# Reshaping a minibinder against the flagellar export chaperone FliS

The surface this binder covers on FliS, a flagellar export chaperone, is mostly helical, with hydrophobic side chains lying among polar and charged ones. The binder is a 74-residue miniprotein that lays two helices across it. All structures and binding outcomes described here come from computation, not experiment.

Target sequence: MTYGKQLLQYQKTNIETSSGVDLIVMCYEHAIRFLKQAKEHYERKEYIEKGKSLQRALDIIAELKLSLDFERGGEIARNLESIYNFLIKTLLEADINRKLQDFDNAVTILEELKNAWVNIPKNGMEQKGKEAEGKLDTEATASIKLHAGVAA

Starting binder: SDDDERRREKEEVIERIGLIFETMILLITAAYEDLLRKADDPAERRRLREEEARALRQARRSKRRAIRAVRDSN

Computed backbone of the complex, before any changes:
Amino acid sequence: MTYGKQLLQYQKTNIETSSGVDLIVMCYEHAIRFLKQAKEHYERKEYIEKGKSLQRALDIIAELKLSLDFERGGEIARNLESIYNFLIKTLLEADINRKLQDFDNAVTILEELKNAWVNIPKNGMEQKGKEAEGKLDTEATASIKLHAGVAA
Amino acid sequence: SDDDERRREKEEVIERIGLIFETMILLITAAYEDLLRKADDPAERRRLREEEARALRQARRSKRRAIRAVRDSN
Repeated sequence: MTYGKQLLQYQKTNIETSSGVDLIVMCYEHAIRFLKQAKEHYERKEYIEKGKSLQRALDIIAELKLSLDFERGGEIARNLESIYNFLIKTLLEADINRKLQDFDNAVTILEELKNAWVNIPKNGMEQKGKEAEGKLDTEATASIKLHAGVAA
Repeated sequence: SDDDERRREKEEVIERIGLIFETMILLITAAYEDLLRKADDPAERRRLREEEARALRQARRSKRRAIRAVRDSN
């Protein structure tokens, strides 16, 4: 039990600090890629392929939204929910009304949100998690857990 | 009207984006304050301050770009 307890704590710490942020970034990267593909298919009048790519992007954004934990994430989770709702609505309207520039606008919003996650120094977060486990770990970890909670 | 409703939606999302980036700026500042507190070497402290300044500039630029994209949306 001592070995298993130590191993579990080590894996949990590494997953929450590193792999959680990596999962969020990967979701953003995939959604961005599918939106760019959908726009490209739209321009080529490949409407079946456009529909598949757009649906994949929307599914990722919906899963990010569904994974939000409002109890732990608080105001951050509420703000992200509003942004994800805006993206979903904007993309659906863009598809119906052929407003392809809104695919680009959605990509920009996702890219800059992704950049926000990447700009936080991992070493600082790791250090704070070990030394001040309650405060900063709660806020950063809550945001990561909100997205890393997406079930496969 | 529908135009007024959309304008309100965009204004709300711009506010939410701003709040997220203010939180990110606070996290960046707190992380570098901790790193600077532990750094004794003057060259390392200069490097950390330069990294912090760059990270904050990038966060502010990302905020502006995201807000612009909402404003440009239909």

Binder helix 1 runs from target F86 and T90, past I83 and I76, to I120 and P121. Helix 2 lies along target N105, I109 and E112. Below, residues numbered up to 74 belong to the binder, and higher numbers belong to FliS. Each mutant carries one substitution and is compared with the parent sequence, meaning the best design so far.

## Mutant 1

The substitution is N to Q at position 74, the binder's C-terminus, where asparagine rests against target K99 and makes a backbone hydrogen bond to D102. Predicted binding is greatly reduced. The glutamine only grazes Q101, and the binder shifts, losing the contacts of R6 with target F86 and T90. The local contacts do not explain why one extra methylene has so much effect in this parent.

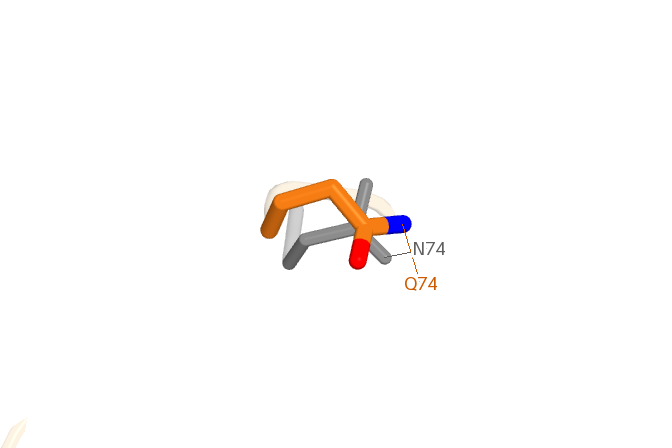
N to Q at position 74, with the old binder laid onto the new pose; old side chains are gray, new ones orange and target residues blue, though none is close enough to draw here. In every panel, a dashed line is a polar contact in that particular model; the discussion ignores those that don't recur across predictions.

## Mutant 2

Q to S at position 58 shortens a helix 2 residue that just brushes target N119. The mutant ranks far worse. Serine has no lasting contact with FliS, and the binder slides, with E9 leaving target K89 for K99. Serine favors helices less than glutamine does, so a less stable helix 2 may be responsible.

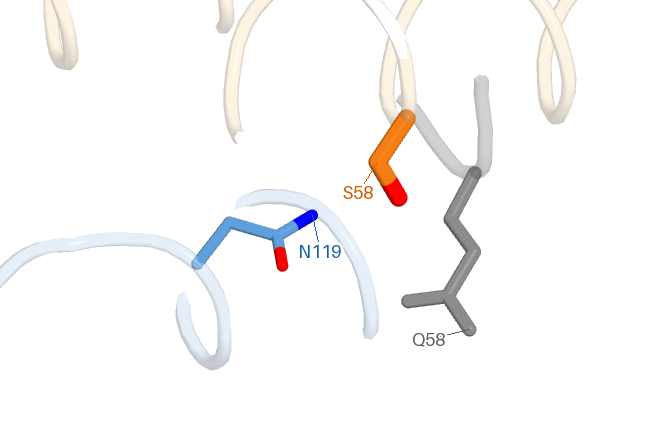
Q to S at position 58, beside target N119.

## Mutant 3

S to E at position 62 replaces a helix 2 serine that sits against target E112 and hydrogen bonds to it. Predicted binding drops sharply. The glutamate finds no steady partner, and the binder adopts a different pose. Repulsion from E112 and the extra bulk are both plausible causes.

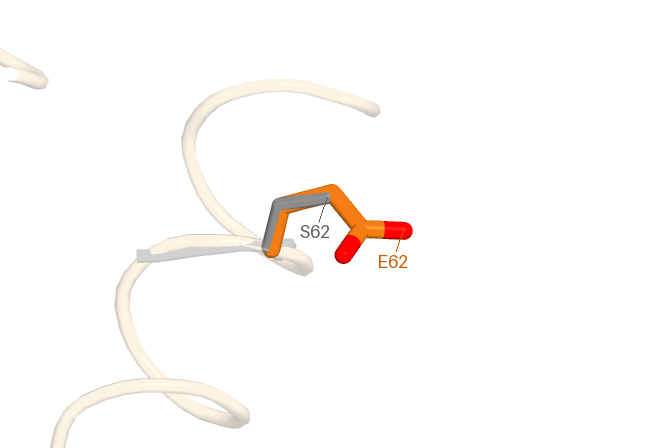
S to E at position 62, with the old binder laid onto the new pose and no target residue near enough to draw.

## Mutant 4

S to R at position 62 swaps that same hydrogen-bonding serine for a long, positive side chain. This mutant also ranks far worse. Arginine forms a salt bridge with target E112 and touches N115, but the binder sits differently. Complementary charge is apparently not enough, perhaps because the original arrangement has room only for a small residue.

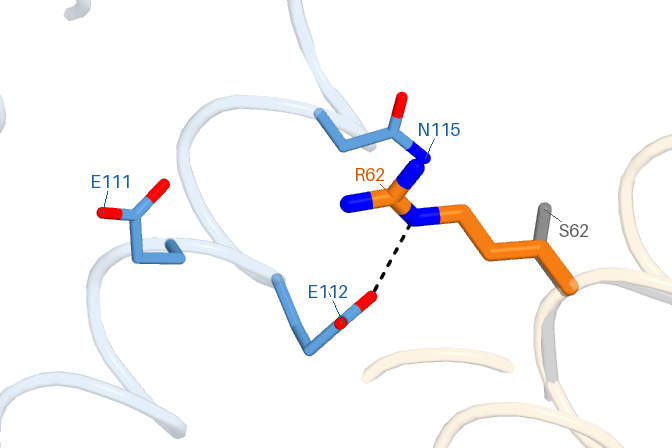
S to R at position 62, with target E111, E112 and N115 and the old binder laid onto the new pose.

## Mutant 5

V to I at position 13 slightly enlarges a helix 1 residue that leans on target F86. Predicted binding is essentially unchanged, so the parent sequence stays. Isoleucine reaches S82 and I83 as well as F86, while binder L19 loses its contact with target N79 and E9 no longer rests on K89. The gains and losses may simply cancel.

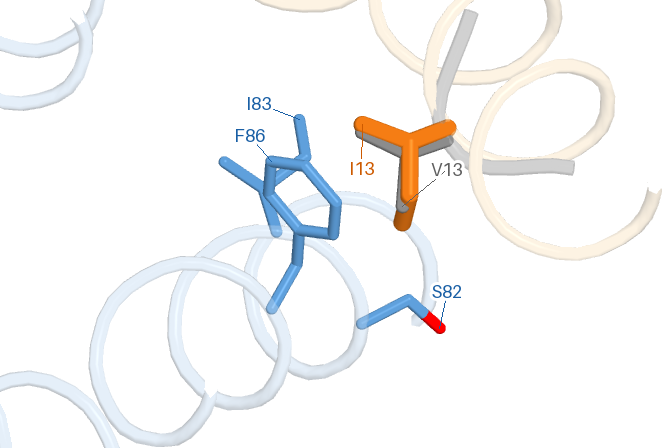
V to I at position 13, with target S82, I83 and F86.

## Mutant 6

A to G at position 69 removes a helix 2 methyl group nestled among target N105, T108 and I109. The result is a large reduction in predicted binding. Glycine keeps none of those contacts, and the pose shifts. The methyl probably fills a shallow recess, and glycine's flexibility may also loosen the helix.

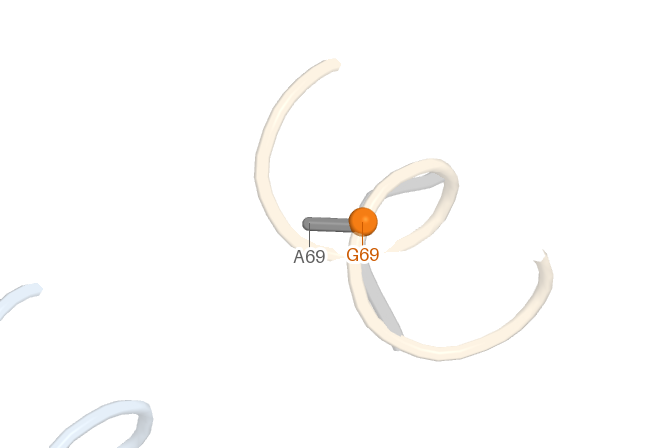
A to G at position 69, with the old binder laid onto the new pose and no target residue within drawing range.

## Mutant 7

D to L at position 34 alters a helix 1 aspartate that touches target K128 and lies near the like-charged E131. The mutant ranks far worse. Leucine makes only glancing contact with G124 and K128. Removing a possible repulsion evidently does not pay here, perhaps because these polar surroundings offer a hydrophobic side chain nowhere to bury itself.

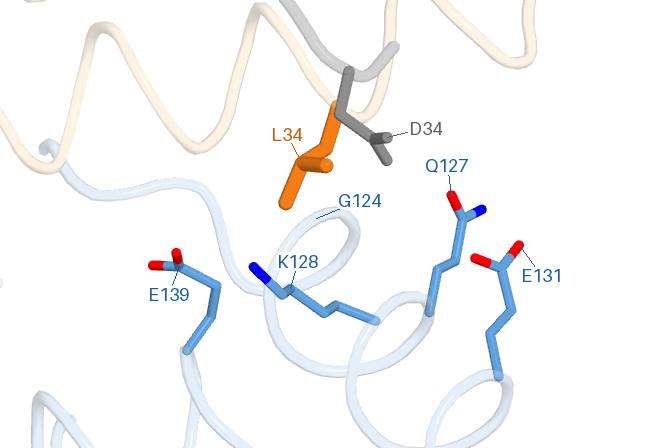
D to L at position 34, with target G124, Q127, K128, E131 and E139.

## Mutant 8

S to A at position 62 deletes the hydroxyl that hydrogen bonds to target E112. Predicted binding is reduced, though less severely than with glutamate or arginine. Alanine still touches E112 but loses the hydrogen bond. Together, these substitutions suggest that both the small size and the hydroxyl of serine matter.

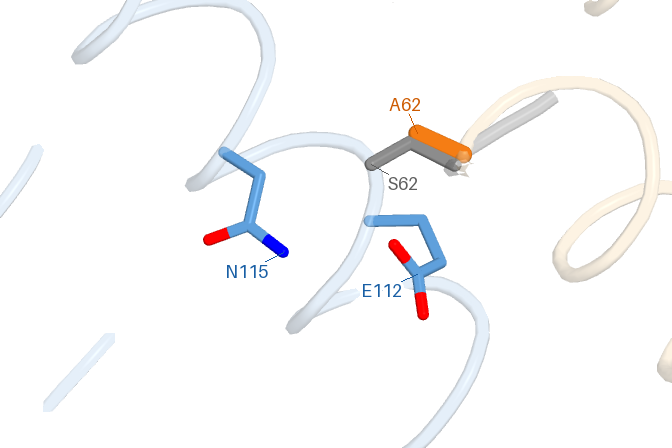
S to A at position 62, with target E112 and N115.

## Mutant 9

A to G at position 31 trims a helix 1 alanine lying against target P121 and G124. Predicted binding is improved, and this mutant becomes the parent sequence. Glycine lightly contacts P121, N123 and L136. Elsewhere, binder I20 gains contact with target I76, while L35 leaves G124. Glycine usually costs helix stability, but losing the methyl here may let the helix settle more comfortably against FliS.

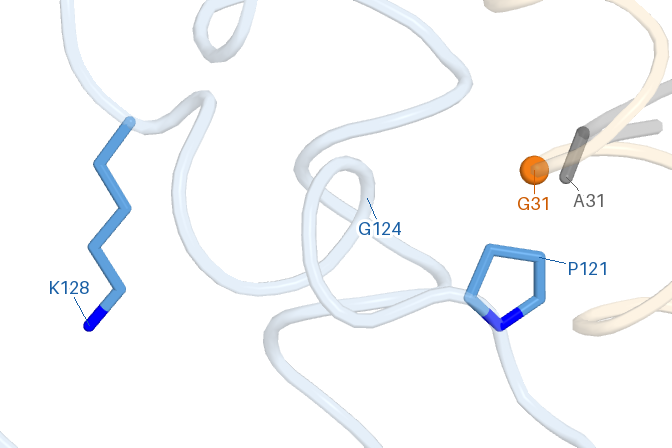
A to G at position 31, with target P121, G124 and K128.

## Mutant 10

In the parent now carrying G31, V to A at position 13 shrinks the side chain that meets target F86. The mutant ranks far worse, and its placement on FliS cannot be predicted reliably. Since isoleucine is tolerated here, the position probably needs at least a valine's worth of hydrophobic bulk.

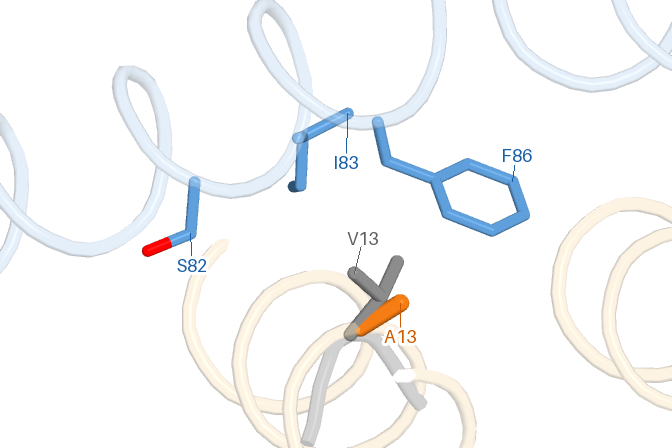
V to A at position 13, with the mutant laid onto the parent's pose beside target S82, I83 and F86.

## Mutant 11

D to N at position 34 neutralizes an aspartate that, in the current parent, hydrogen bonds to target N123. The ranking is about the same, and aspartate is retained. Asparagine bonds to the backbone of target G124 instead. Set beside the leucine result, which comes from an earlier parent, this suggests that polarity matters more here than charge.

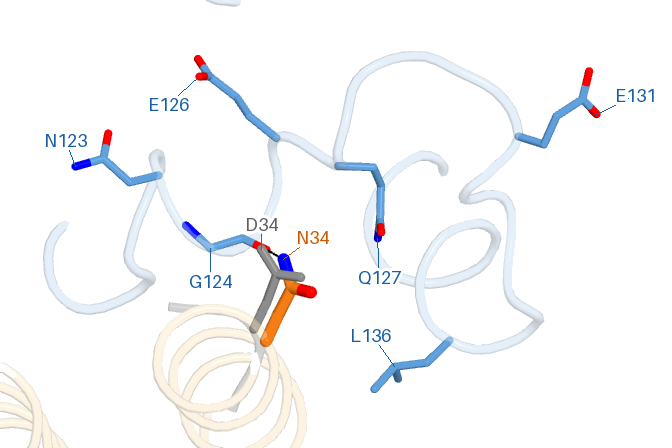
D to N at position 34, with nearby target residues including N123, G124 and E131.

## Mutant 12

A to I at position 69 puts a branched side chain where alanine meets target N105, T108 and I109. Predicted binding is strongly reduced. Isoleucine keeps these neighbors, but binder R6 and K10 lose target F86, and the hydrogen bond from R6 to T90 disappears. The added bulk may lever the start of helix 1 away. With glycine also faring badly, alanine looks well matched to the space.

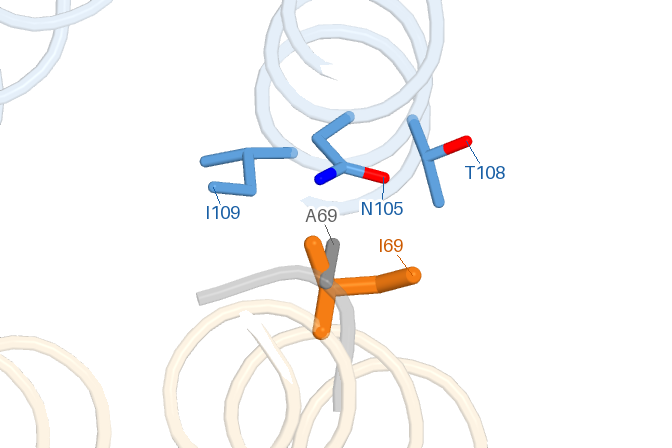
A to I at position 69, with target N105, T108 and I109.

## Mutant 13

R to W at position 16 replaces a helix 1 arginine that hydrogen bonds to target N79 and lies along S82. This one ranks far worse. No dependable binding geometry emerges, so new contacts cannot be assigned. A rigid indole is probably a poor stand-in for a flexible, charged hydrogen bond donor on this polar patch.

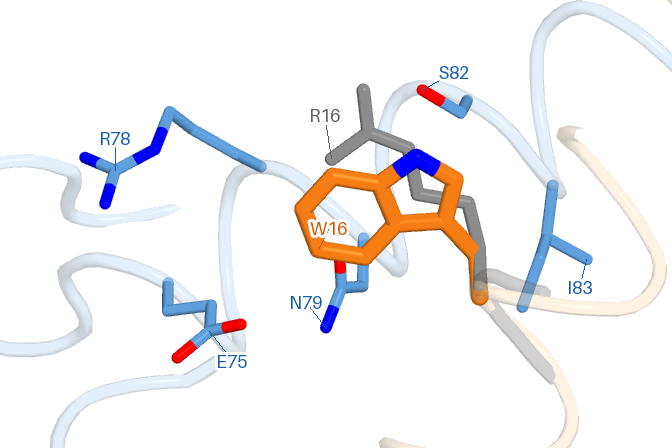
R to W at position 16, with the mutant laid onto the parent's pose beside target E75, R78, N79, S82 and I83.

## Mutant 14

R to E at position 6 reverses a charge early in helix 1, where arginine lies against target F86 and hydrogen bonds to T90. Predicted binding is reduced. Glutamate holds no consistent contact, and binder K10 also loses F86. The shorter acid presumably cannot reproduce arginine's reach across the aromatic ring to the threonine.

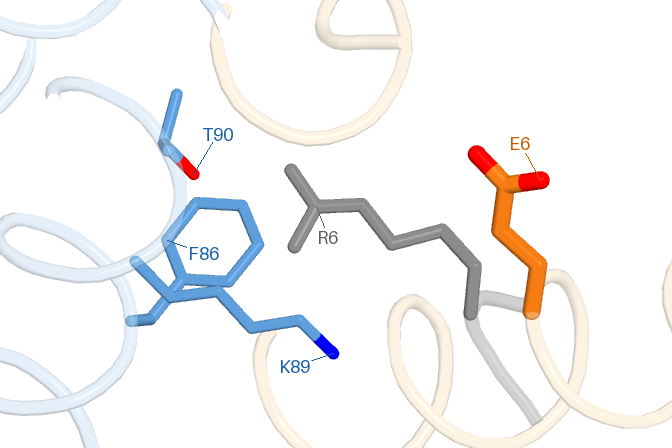
R to E at position 6, with target F86, K89 and T90.

## Mutant 15

A to D at position 55 adds a charge to helix 2, where alanine only skims target N119. The mutant ranks worse, even though aspartate gains a hydrogen bond to target N123. That bond may not repay the cost of partly desolvating a carboxylate and giving up a strong helix former.

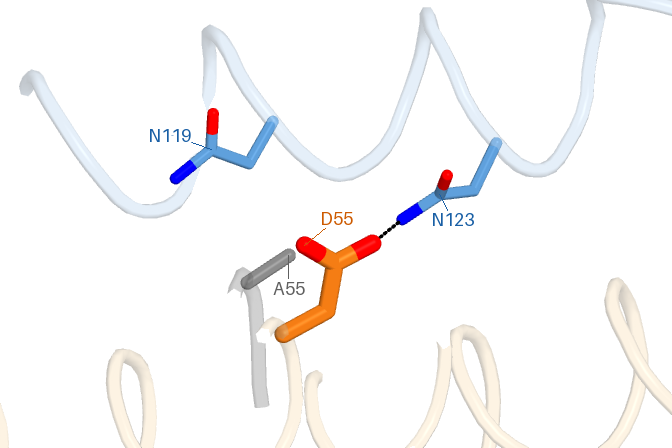
A to D at position 55, with target N119 and N123.

## Mutant 16

I to F at position 20 puts an aromatic ring in the middle of helix 1, where isoleucine contacts target I76, N79 and L80. The mutant ranks better, and F20 joins G31 in the parent sequence. Phenylalanine keeps I76 and L80, gives up N79, and extends to L113, A116 and W117. The likely reason for the gain is that the ring fills a hydrophobic groove between target helices that isoleucine only partly occupies.

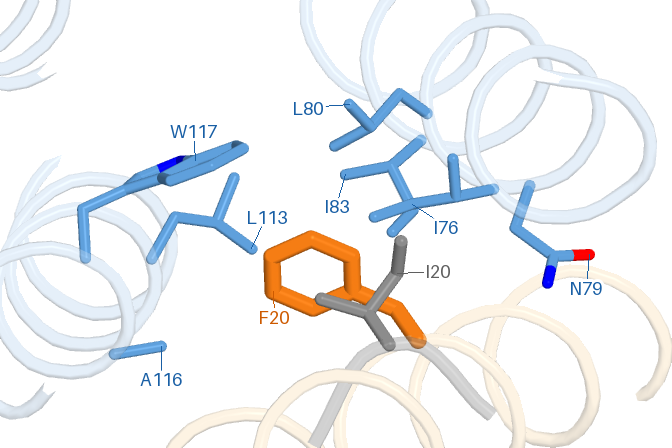
I to F at position 20, with target I76, N79, L80, I83, L113, A116 and W117.

## Mutant 17

D to R at position 72 reverses the charge of a residue at the end of helix 2 whose backbone hydrogen bonds to target N105. Predicted binding is about the same, and the substitution is not kept. Arginine preserves that bond, which probably explains the tolerance, since a backbone contact needs no particular side chain.

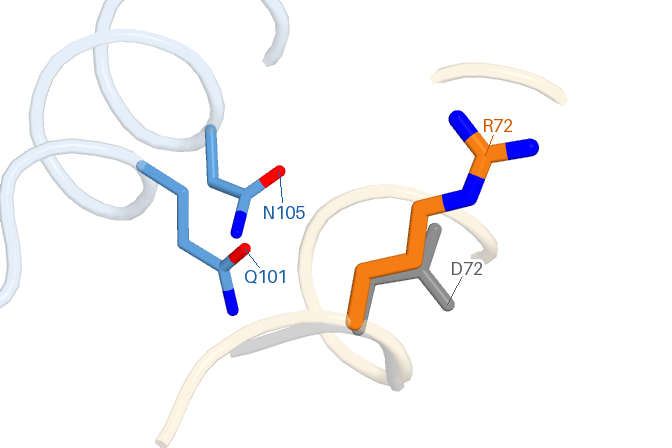
D to R at position 72, with target Q101 and N105.

## Mutant 18

N to Q at position 74 returns, now in the parent carrying G31 and F20, where asparagine makes a backbone hydrogen bond to target D102. Predicted binding is effectively unchanged, so asparagine stays. Glutamine retains the bond and touches K99, while binder R16 loses a salt bridge with target E75. The same substitution is very costly in mutant 1, which suggests that the current parent is harder to dislodge.

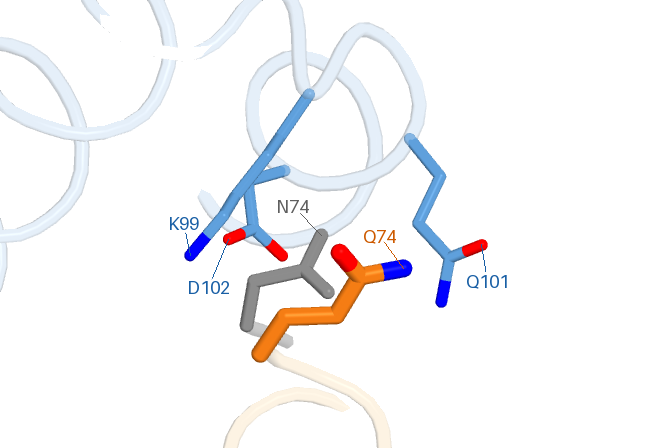
N to Q at position 74, with target K99, Q101 and D102.

## What FliS wants from a binder

The best design is mutant 16, combining A to G at position 31 with I to F at position 20. It ranks far better than the starting binder, and its interface is predicted with confidence.

Final binder: SDDDERRREKEEVIERIGLFFETMILLITAGYEDLLRKADDPAERRRLREEEARALRQARRSKRRAIRAVRDSN

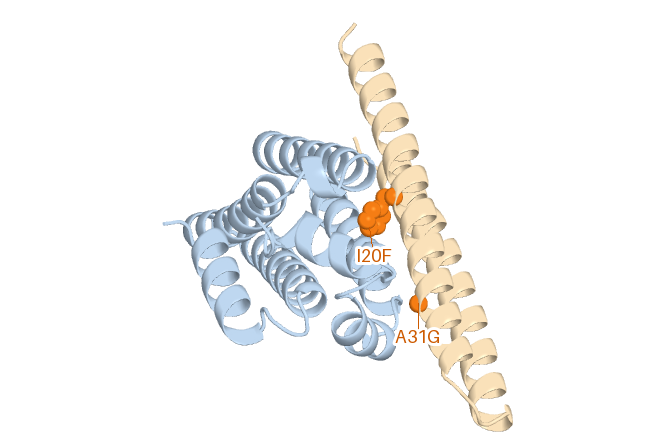
The final complex, with FliS in pale blue, the binder in pale orange and the substitutions at positions 20 and 31 as orange spheres.

The predictions favor a hydrophobic core on helix 1, centered on phenylalanine at position 20 reaching target I76, L80, L113, A116 and W117. Binder I17, F21, M24, L27 and I28 extend this face, although no mutant tests them. Position 13 does best with valine or isoleucine against target F86. Alongside that core, the predictions favor keeping arginine at position 6, for target F86 and T90, and at position 16, for target E75 and N79.

Where the binder approaches closely, particular small residues are preferred: glycine at position 31 near target P121, serine at position 62 bonding to E112, and alanine at position 69 against N105, T108 and I109. Position 34 suits a short polar side chain, while position 72 accepts either aspartate or arginine.

The predictions disfavor long charged residues or alanine at position 62, glycine or isoleucine at 69, alanine at 13, tryptophan at 16, leucine at 34, and acids at 6 or 55. Even lightly engaged positions deserve care, since serine at 58 shifts the whole modelled pose, and the effect of glutamine at 74 depends on the parent sequence.